Target, the RNA polymerase sigma factor TcsR of Paeniclostridium sordellii: MSNLYESIRKYKCGYIEEILNILDMFDPLLNKFQRNSCYEDMKSELSLFMFNLIDNFPLEKDCFKEDKFIINYIYKSLKNKFIQVNKLHQKVKSYETNIDIIWVNNCDYANLLSTVIFEDIIKDLTQNEKNILRKIYLHGLRESEISRELNISRQAVNKTHLRALEKLKN

Starting nanobody, numbered sequentially rather than by an antibody scheme: QVQLVESGGGLVQPGGRLRLSCAASGFTYIPSEMQWYRQSPGTERELVAAIMVVLGDTDYGDSVKGRFTISRDNAKTTVYLEMNSLKPEDTATYYCSATQLRRDYWGRGTQVTVSS

Computed backbone of the complex, before any changes:
């Protein structure tokens, strides 16, 4: 039976399909984070984050030769990302404070109001940053799809995406 | 070939205890989740307990919370169900299942009968 260290090592050595096995091992955790959130795209966001985490995983560190340390690193990274995405979603929800008091149907009404609040939260970002955040978070597009739509590099999309999120941290 | 083999079922008096085991073989990679389900004649299968095999996190059906405990061995190839304070309504066929790459695998089941 292949352990987690070996799966990541194989992936980084070019066995690209190993990423599916790695993501599958954590699929129930991602489902749990989704259930504990009103944000519709929480699982998609965490899946993309996890893909990038594995792609950049620092296997050279000796401690990661034991699976328990890899598991804990991935878990803590996913949990921290979950908190960050919830905080962004909570900013949207805080602008709904008066409406939340009278809110009677979580999914349908909150989705409409979350869109309005989302726009207010991103209002001070550049137009390019807003456009990329809308495409990712409101329209569910992958960075590769955005790259094709806007005719810019995937790296430029990712850089803009990360820069926008960093601005919203504060 | 993937196989799930349940054991530990039987007849027990109310208030008694049993331990079910599910041995998994033939998996190339660790399953993402393993579960216990139960089914009485004329009813739908009901989730009893689940465990995230890698992380060890657990979940339970409402009717068994506090009485049943799911766990796994260190090799992550066997899953257990400790059943305490058994009631006649716990009488059912108990099935082990495992999920890997969005595919579900099922054992043949083991009978648990709680009767005086």

All structures and binding effects here are computed, not measured, and may be mistaken.

## Variant 1

Problem: Would Ile30Tyr, Ser32Asn, Glu33Asp and Asp57Asn make the binder better?

Solution: Probably not; predicted binding is far worse, and no reliable pose emerges. In the starting binder, CDR1's Ile30 touches target Met1, Ser32 touches Asp24 and Pro28, and Glu33 touches Pro28. Neutralizing CDR2's Asp57 removes its salt bridge to target Lys32, one possible cost among four changes.

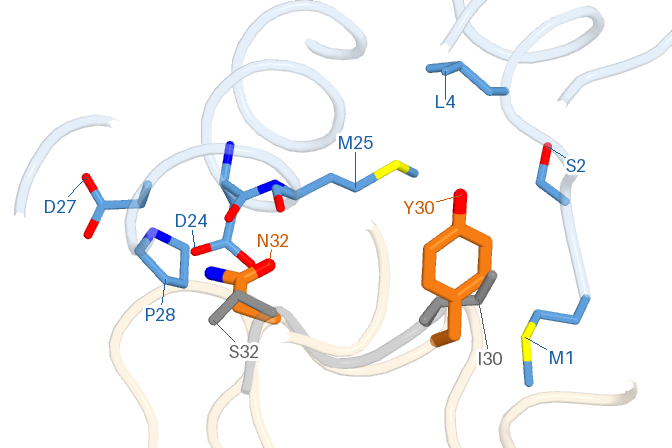
Ser32Asn and Ile30Tyr near target Met1, Asp24 and Pro28, with old side chains gray, new ones orange and target residues blue. The close-ups each come from a single predicted structure, whose polar contacts are dashed; the description keeps to bonds found in a majority of the models.

## Variant 2

Problem: Would ordering Phe27Leu with Leu55Phe give me a better binder than I have now?

Solution: No, a far worse one is predicted, with uncertain placement. Binder Phe27 only grazes target Met1, but may support CDR1's shape. CDR2's Leu55 rests against target Leu29, where a rigid ring may fit poorly.

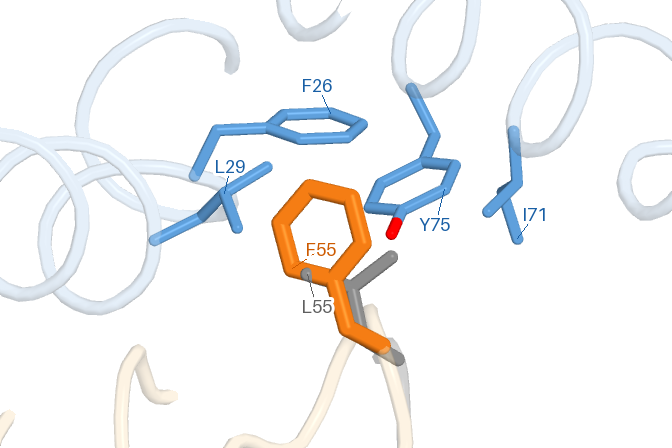
Leu55Phe with target Leu29, Ile71 and Tyr75.

## Variant 3

Problem: Give me a call on Ser32Leu with Leu101Asn: keep, cut, or indifferent?

Solution: Cut; predicted binding worsens, and the pose is unclear. Binder Ser32 and CDR3's Leu101 both lie against target Asp24, with Leu101 also hydrogen bonding through its backbone. Leucine at 32 may crowd that acid, while asparagine at 101 offers less nonpolar surface.

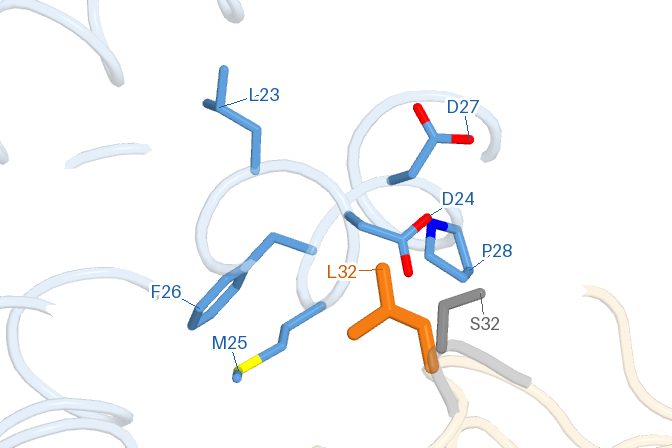
Ser32Leu with target Asp24, Met25 and Pro28.

## Variant 4

Problem: Is binding to the target worse or better with Val54Ile and Leu101Pro?

Solution: Far worse, by prediction, with no dependable pose. CDR2's Val54 contacts target Met25 and Ile71, and isoleucine preserves that chemistry. Proline is the likelier culprit, since it lacks the backbone NH that binder Leu101 probably donates to target Asp24.

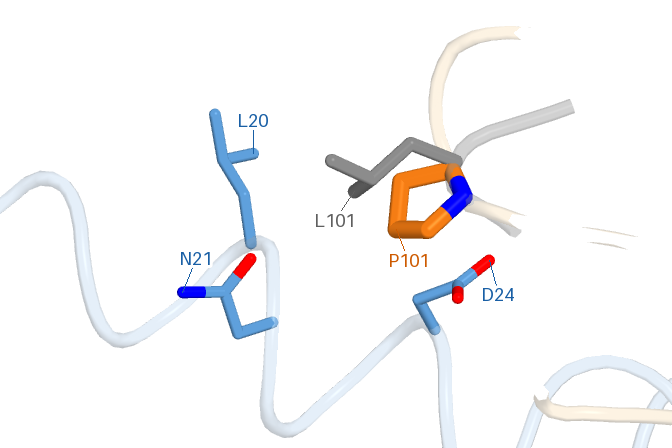
Leu101Pro with target Leu20, Asn21 and Asp24.

## Variant 5

Problem: If the best design so far acquired Tyr29Arg and Ser32Gly, which direction would binding move?

Solution: Downward, most likely, and the docking becomes uncertain. CDR1's Tyr29 touches target Ser2 and hydrogen bonds to Glu18 and Asn21. Arginine could suit that glutamate, but glycine at 32 removes the side chain facing target Asp24 and Pro28 and may loosen the loop.

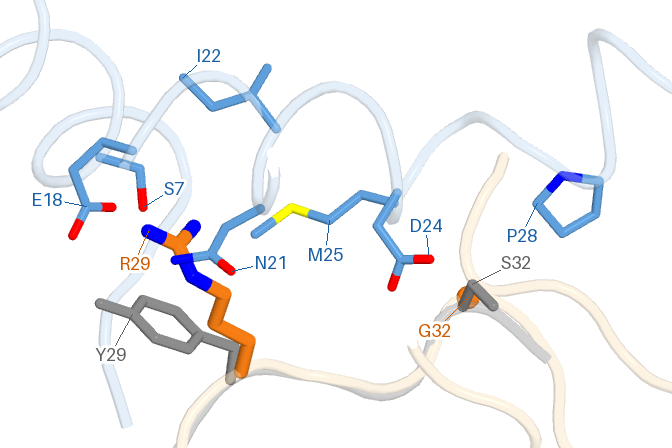
Tyr29Arg and Ser32Gly with target Glu18, Asn21, Asp24 and Pro28.

## Variant 6

Problem: Would Val54Ile and Arg102Gln make the binder better?

Solution: Probably, yes; predicted binding improves, and both carry forward. Binder Ile54 adds target Leu4 and Phe26 to valine's contacts, apparently filling a nonpolar patch better. CDR3's Arg102 sits near target Lys43, so neutral glutamine, which just brushes Asp24, plausibly relieves repulsion. Either could be responsible. Binder Tyr29 also trades its hydrogen bonds to target Glu18 and Asn21 for one to Asp24.

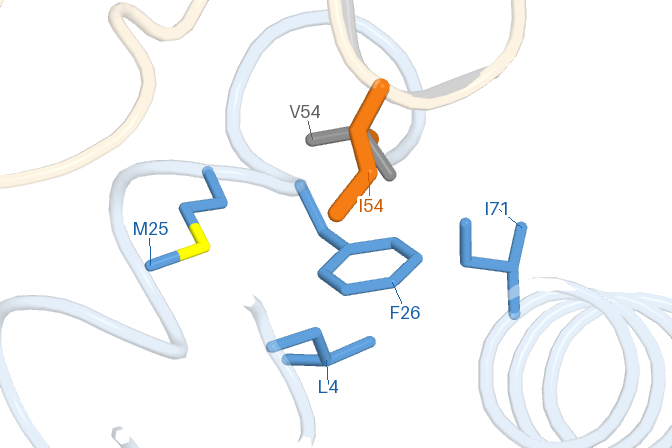
Val54Ile with target Leu4, Met25, Phe26 and Ile71.

## Variant 7

Problem: Would ordering Ile54Asn, Leu55Trp, Gln100Pro and Arg103Lys give me a better binder?

Solution: No, a much worse one is expected, without a trustworthy pose. Asparagine puts a polar group at Ile54's greasy patch, and tryptophan may overfill Leu55's place against target Leu29 and Tyr75. Binder Gln100 and Arg103 have little or no target contact, though proline could distort CDR3.

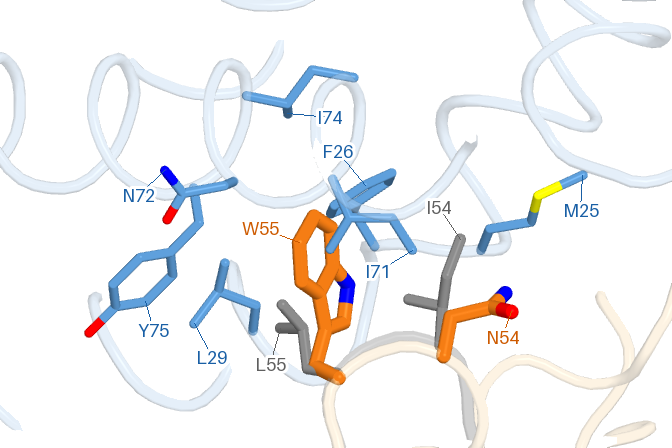
Leu55Trp and Ile54Asn with target Met25, Phe26, Leu29 and Tyr75.

## Variant 8

Problem: What is the call on Tyr29Arg, Ser32Asn, Gln100Arg and Asp104Asn: keep, cut, or indifferent?

Solution: Keep all four; predicted binding improves. Binder Arg29 gives up tyrosine's hydrogen bond to target Asp24 and forms a salt bridge with Glu18, despite nearby Lys10. Asn32 adds hydrogen bonds to target Asp24's side chain and backbone. Where glutamine hardly reached Asp24, Arg100 forms a salt bridge with it and hydrogen bonds to target Asn21. Binder Asn104 makes no lasting contact.

The pose shifts, shedding contacts with target Met1, Ser2 and Leu4, and the new polar network probably outweighs that loss. Tyr29Arg and Ser32Asn each appeared in a poorer variant earlier, so their companions seem to matter.

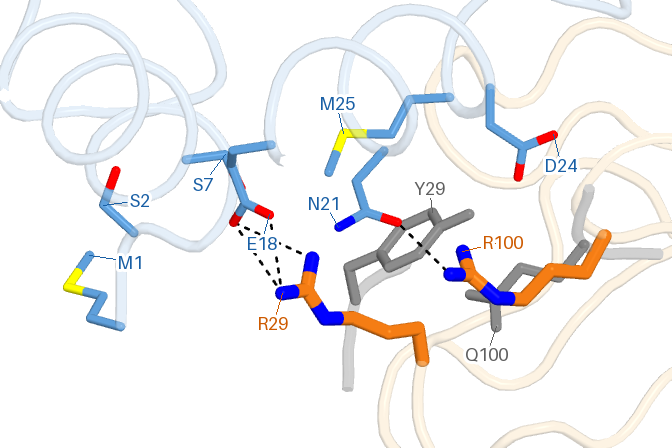
Tyr29Arg and Gln100Arg with target Glu18, Asn21 and Asp24.

## Variant 9

Problem: Is binding worse or better with Met52Glu, Ile54Phe, Leu55Thr and Arg100Asn?

Solution: Much worse in the prediction, which finds no convincing pose. CDR2's Met52 lies against target Pro28, Leu29 and Lys32, a largely nonpolar setting for glutamate. Phenylalanine at 54 and threonine at 55 reshape the neighboring hydrophobic contacts, and asparagine at 100 cannot keep the salt bridge to target Asp24.

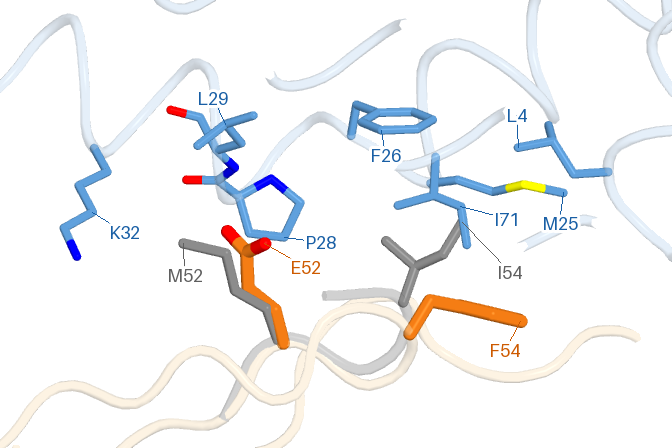
Ile54Phe and Met52Glu with target Met25, Pro28, Leu29 and Ile71.

## Variant 10

Problem: Suppose the best design so far gains Glu33Val and Leu55Tyr; which way would binding move?

Solution: Sharply downward, most likely, with the placement in doubt. Binder Glu33 touches target Pro28, while Leu55 nestles against Leu29, Ile71 and Tyr75. This third aromatic at 55 fares like the others, suggesting limited room, though none is tested alone.

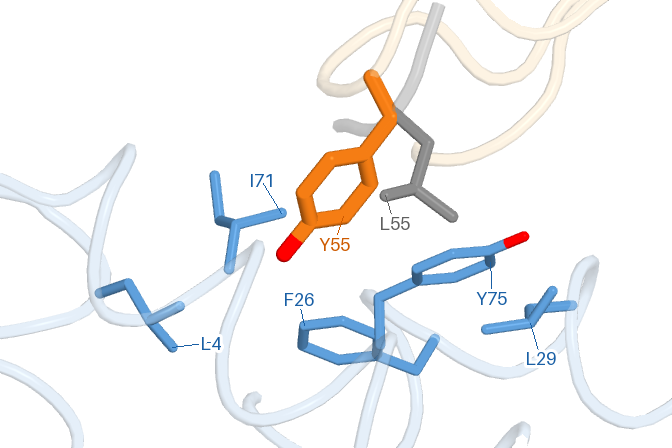
Leu55Tyr with target Leu29, Ile71 and Tyr75.

## Variant 11

Problem: Would Arg29Thr, Asn32Arg, Ile54Met and Leu101Asn make the binder better?

Solution: Probably not; it looks far worse, and no clear pose is predicted. Threonine cannot replace Arg29's salt bridge to target Glu18, and arginine may be too long for Asn32's close fit at Asp24. The changes at binder 54 and 101 may also disturb packing on target Met25 and Asp24.

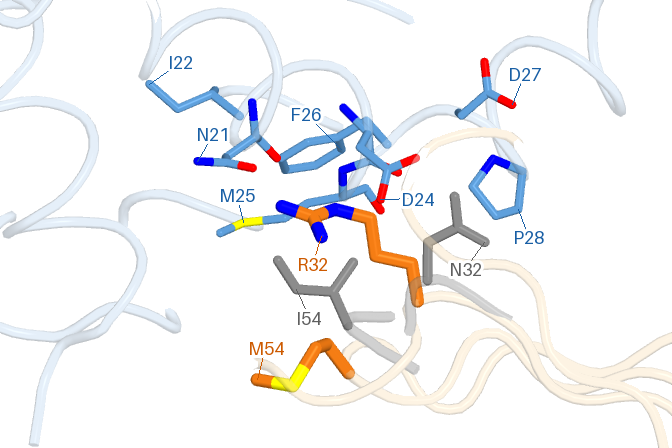
Asn32Arg and Ile54Met with target Asp24, Met25 and Phe26.

## Variant 12

Problem: Would ordering Gly56Asn with Thr58Pro give me a better binder than I have now?

Solution: Yes, a better binder is predicted, and both are kept. Neither CDR2 position steadily touches the target before or after, and binder Met52 loses contact with target Lys32. The contacts do not explain the gain; a stiffer loop is one guess.

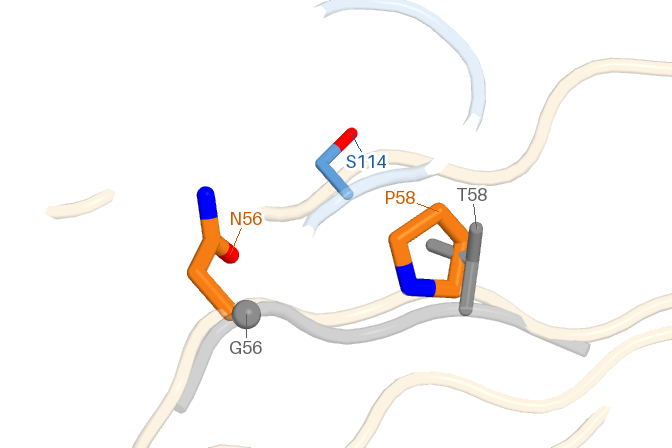
Thr58Pro and Gly56Asn with target Ser114.

## Variant 13

Problem: Keep, cut, or indifferent on Arg29Phe with Leu101Trp?

Solution: Cut; modelled binding worsens, and the pose shifts. Binder Trp101 retains leucine's packing and backbone hydrogen bond at target Asp24. Phe29, however, makes no stable contact, so losing arginine's hold on target Glu18 and Asn21 is the likelier cause.

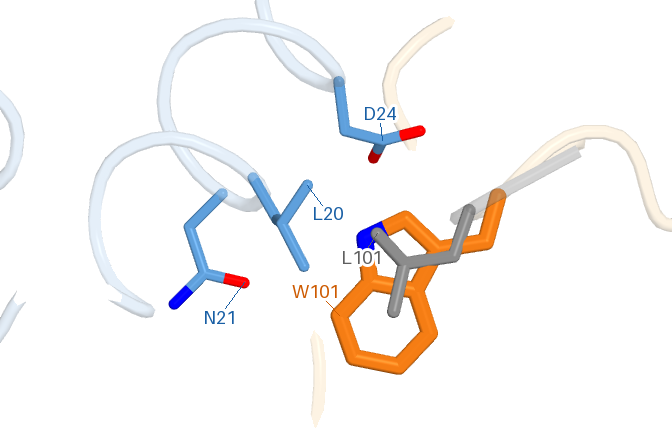
Leu101Trp with target Leu20, Asn21 and Asp24.

## Variant 14

Problem: Is binding worse or better with Asn32Ser, Ile54Val, Arg100Gln and Leu101Phe?

Solution: Worse, as predicted here. Three mutations restore starting residues: Ser32 loses the hydrogen bonds to target Asp24, Val54 loses target Ile71, and Gln100 loses the bonds to target Asn21 and Asp24. Binder Phe101 keeps its backbone bond and adds packing on target Leu20 and Asn21, but this and smaller gains elsewhere apparently cannot compensate.

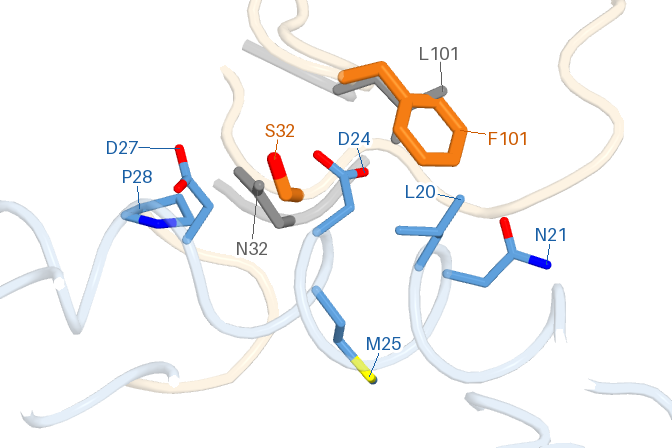
Leu101Phe and Asn32Ser with target Leu20, Asn21, Asp24 and Pro28.

## Variant 15

Problem: If the best design so far took on Asn32Lys, Met52Leu, Ile54Phe and Leu101Tyr, where would binding go?

Solution: Steeply downward, most likely, with no credible pose. Lysine complements target Asp24 in charge but may not reproduce Asn32's two hydrogen bonds. Branching at binder 52 and rings at 54 and 101 could also upset packing on target Pro28, Met25 and Asp24, respectively.

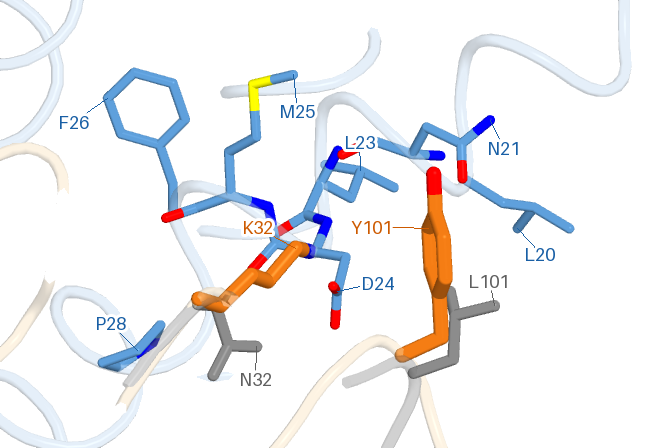
Asn32Lys and Leu101Tyr with target Leu20, Asp24 and Pro28.

## Variant 16

Problem: Would Glu33Arg, Asp57Ser, Asp59Tyr and Leu101Val make the binder better?

Solution: Probably not; predicted binding is far worse and the pose unresolved. Serine removes Asp57's salt bridge to target Lys32. Binder Glu33 touches target Pro28 and Asp59 skims Arg35, so replacing all three acids may make this face too positive. Valine also shortens the side chain resting on target Asp24.

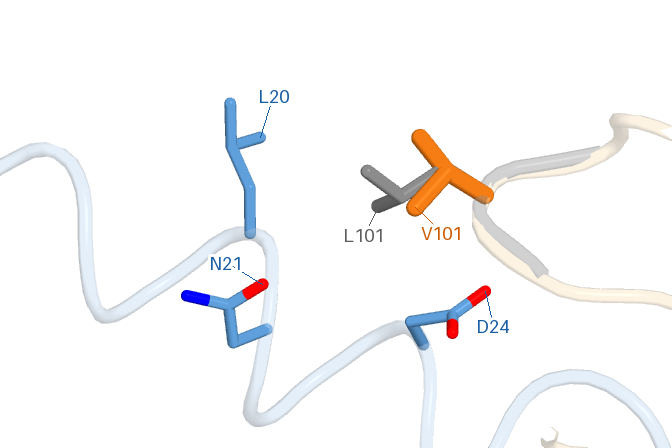
Leu101Val with target Leu20, Asn21 and Asp24.

## What TcsR wants from a binder

The best design is variant 12, which has a confidently modelled interface and is predicted to bind far better than the start: QVQLVESGGGLVQPGGRLRLSCAASGFTRIPNEMQWYRQSPGTERELVAAIMVILNDPDYGDSVKGRFTISRDNAKTTVYLEMNSLKPEDTATYYCSATRLQRNYWGRGTQVTVSS

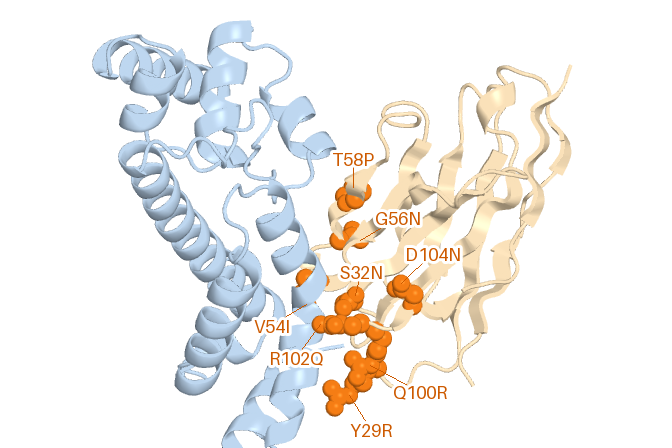
The final complex, with the target pale blue, the binder pale orange and side chains that differ from the start as orange spheres.

The predictions favor a polar network around target Asp24: a compact hydrogen bonder at binder 32 (Asn), a long positive side chain at 100 (Arg), and an available backbone NH at 101 (Leu). Salt bridges flank it, from binder Arg29 to target Glu18 and binder Asp57 to target Lys32.

They also favor aliphatic side chains on the target's nonpolar helical surface: binder Met52 on Pro28 and Leu29, Ile54 on Met25, Phe26 and Ile71, and Leu55 on Leu29 and Tyr75. Binder Glu33 stays against Pro28, and Asn56 and Pro58 are worth retaining as a pair.

The predictions discourage aromatic or polar replacements at binder 54 and 55, long side chains at 32, proline at 101, positive charge at 102 near target Lys43, and breaking the salt bridges. Every variant combines mutations, so each single-position preference remains an inference.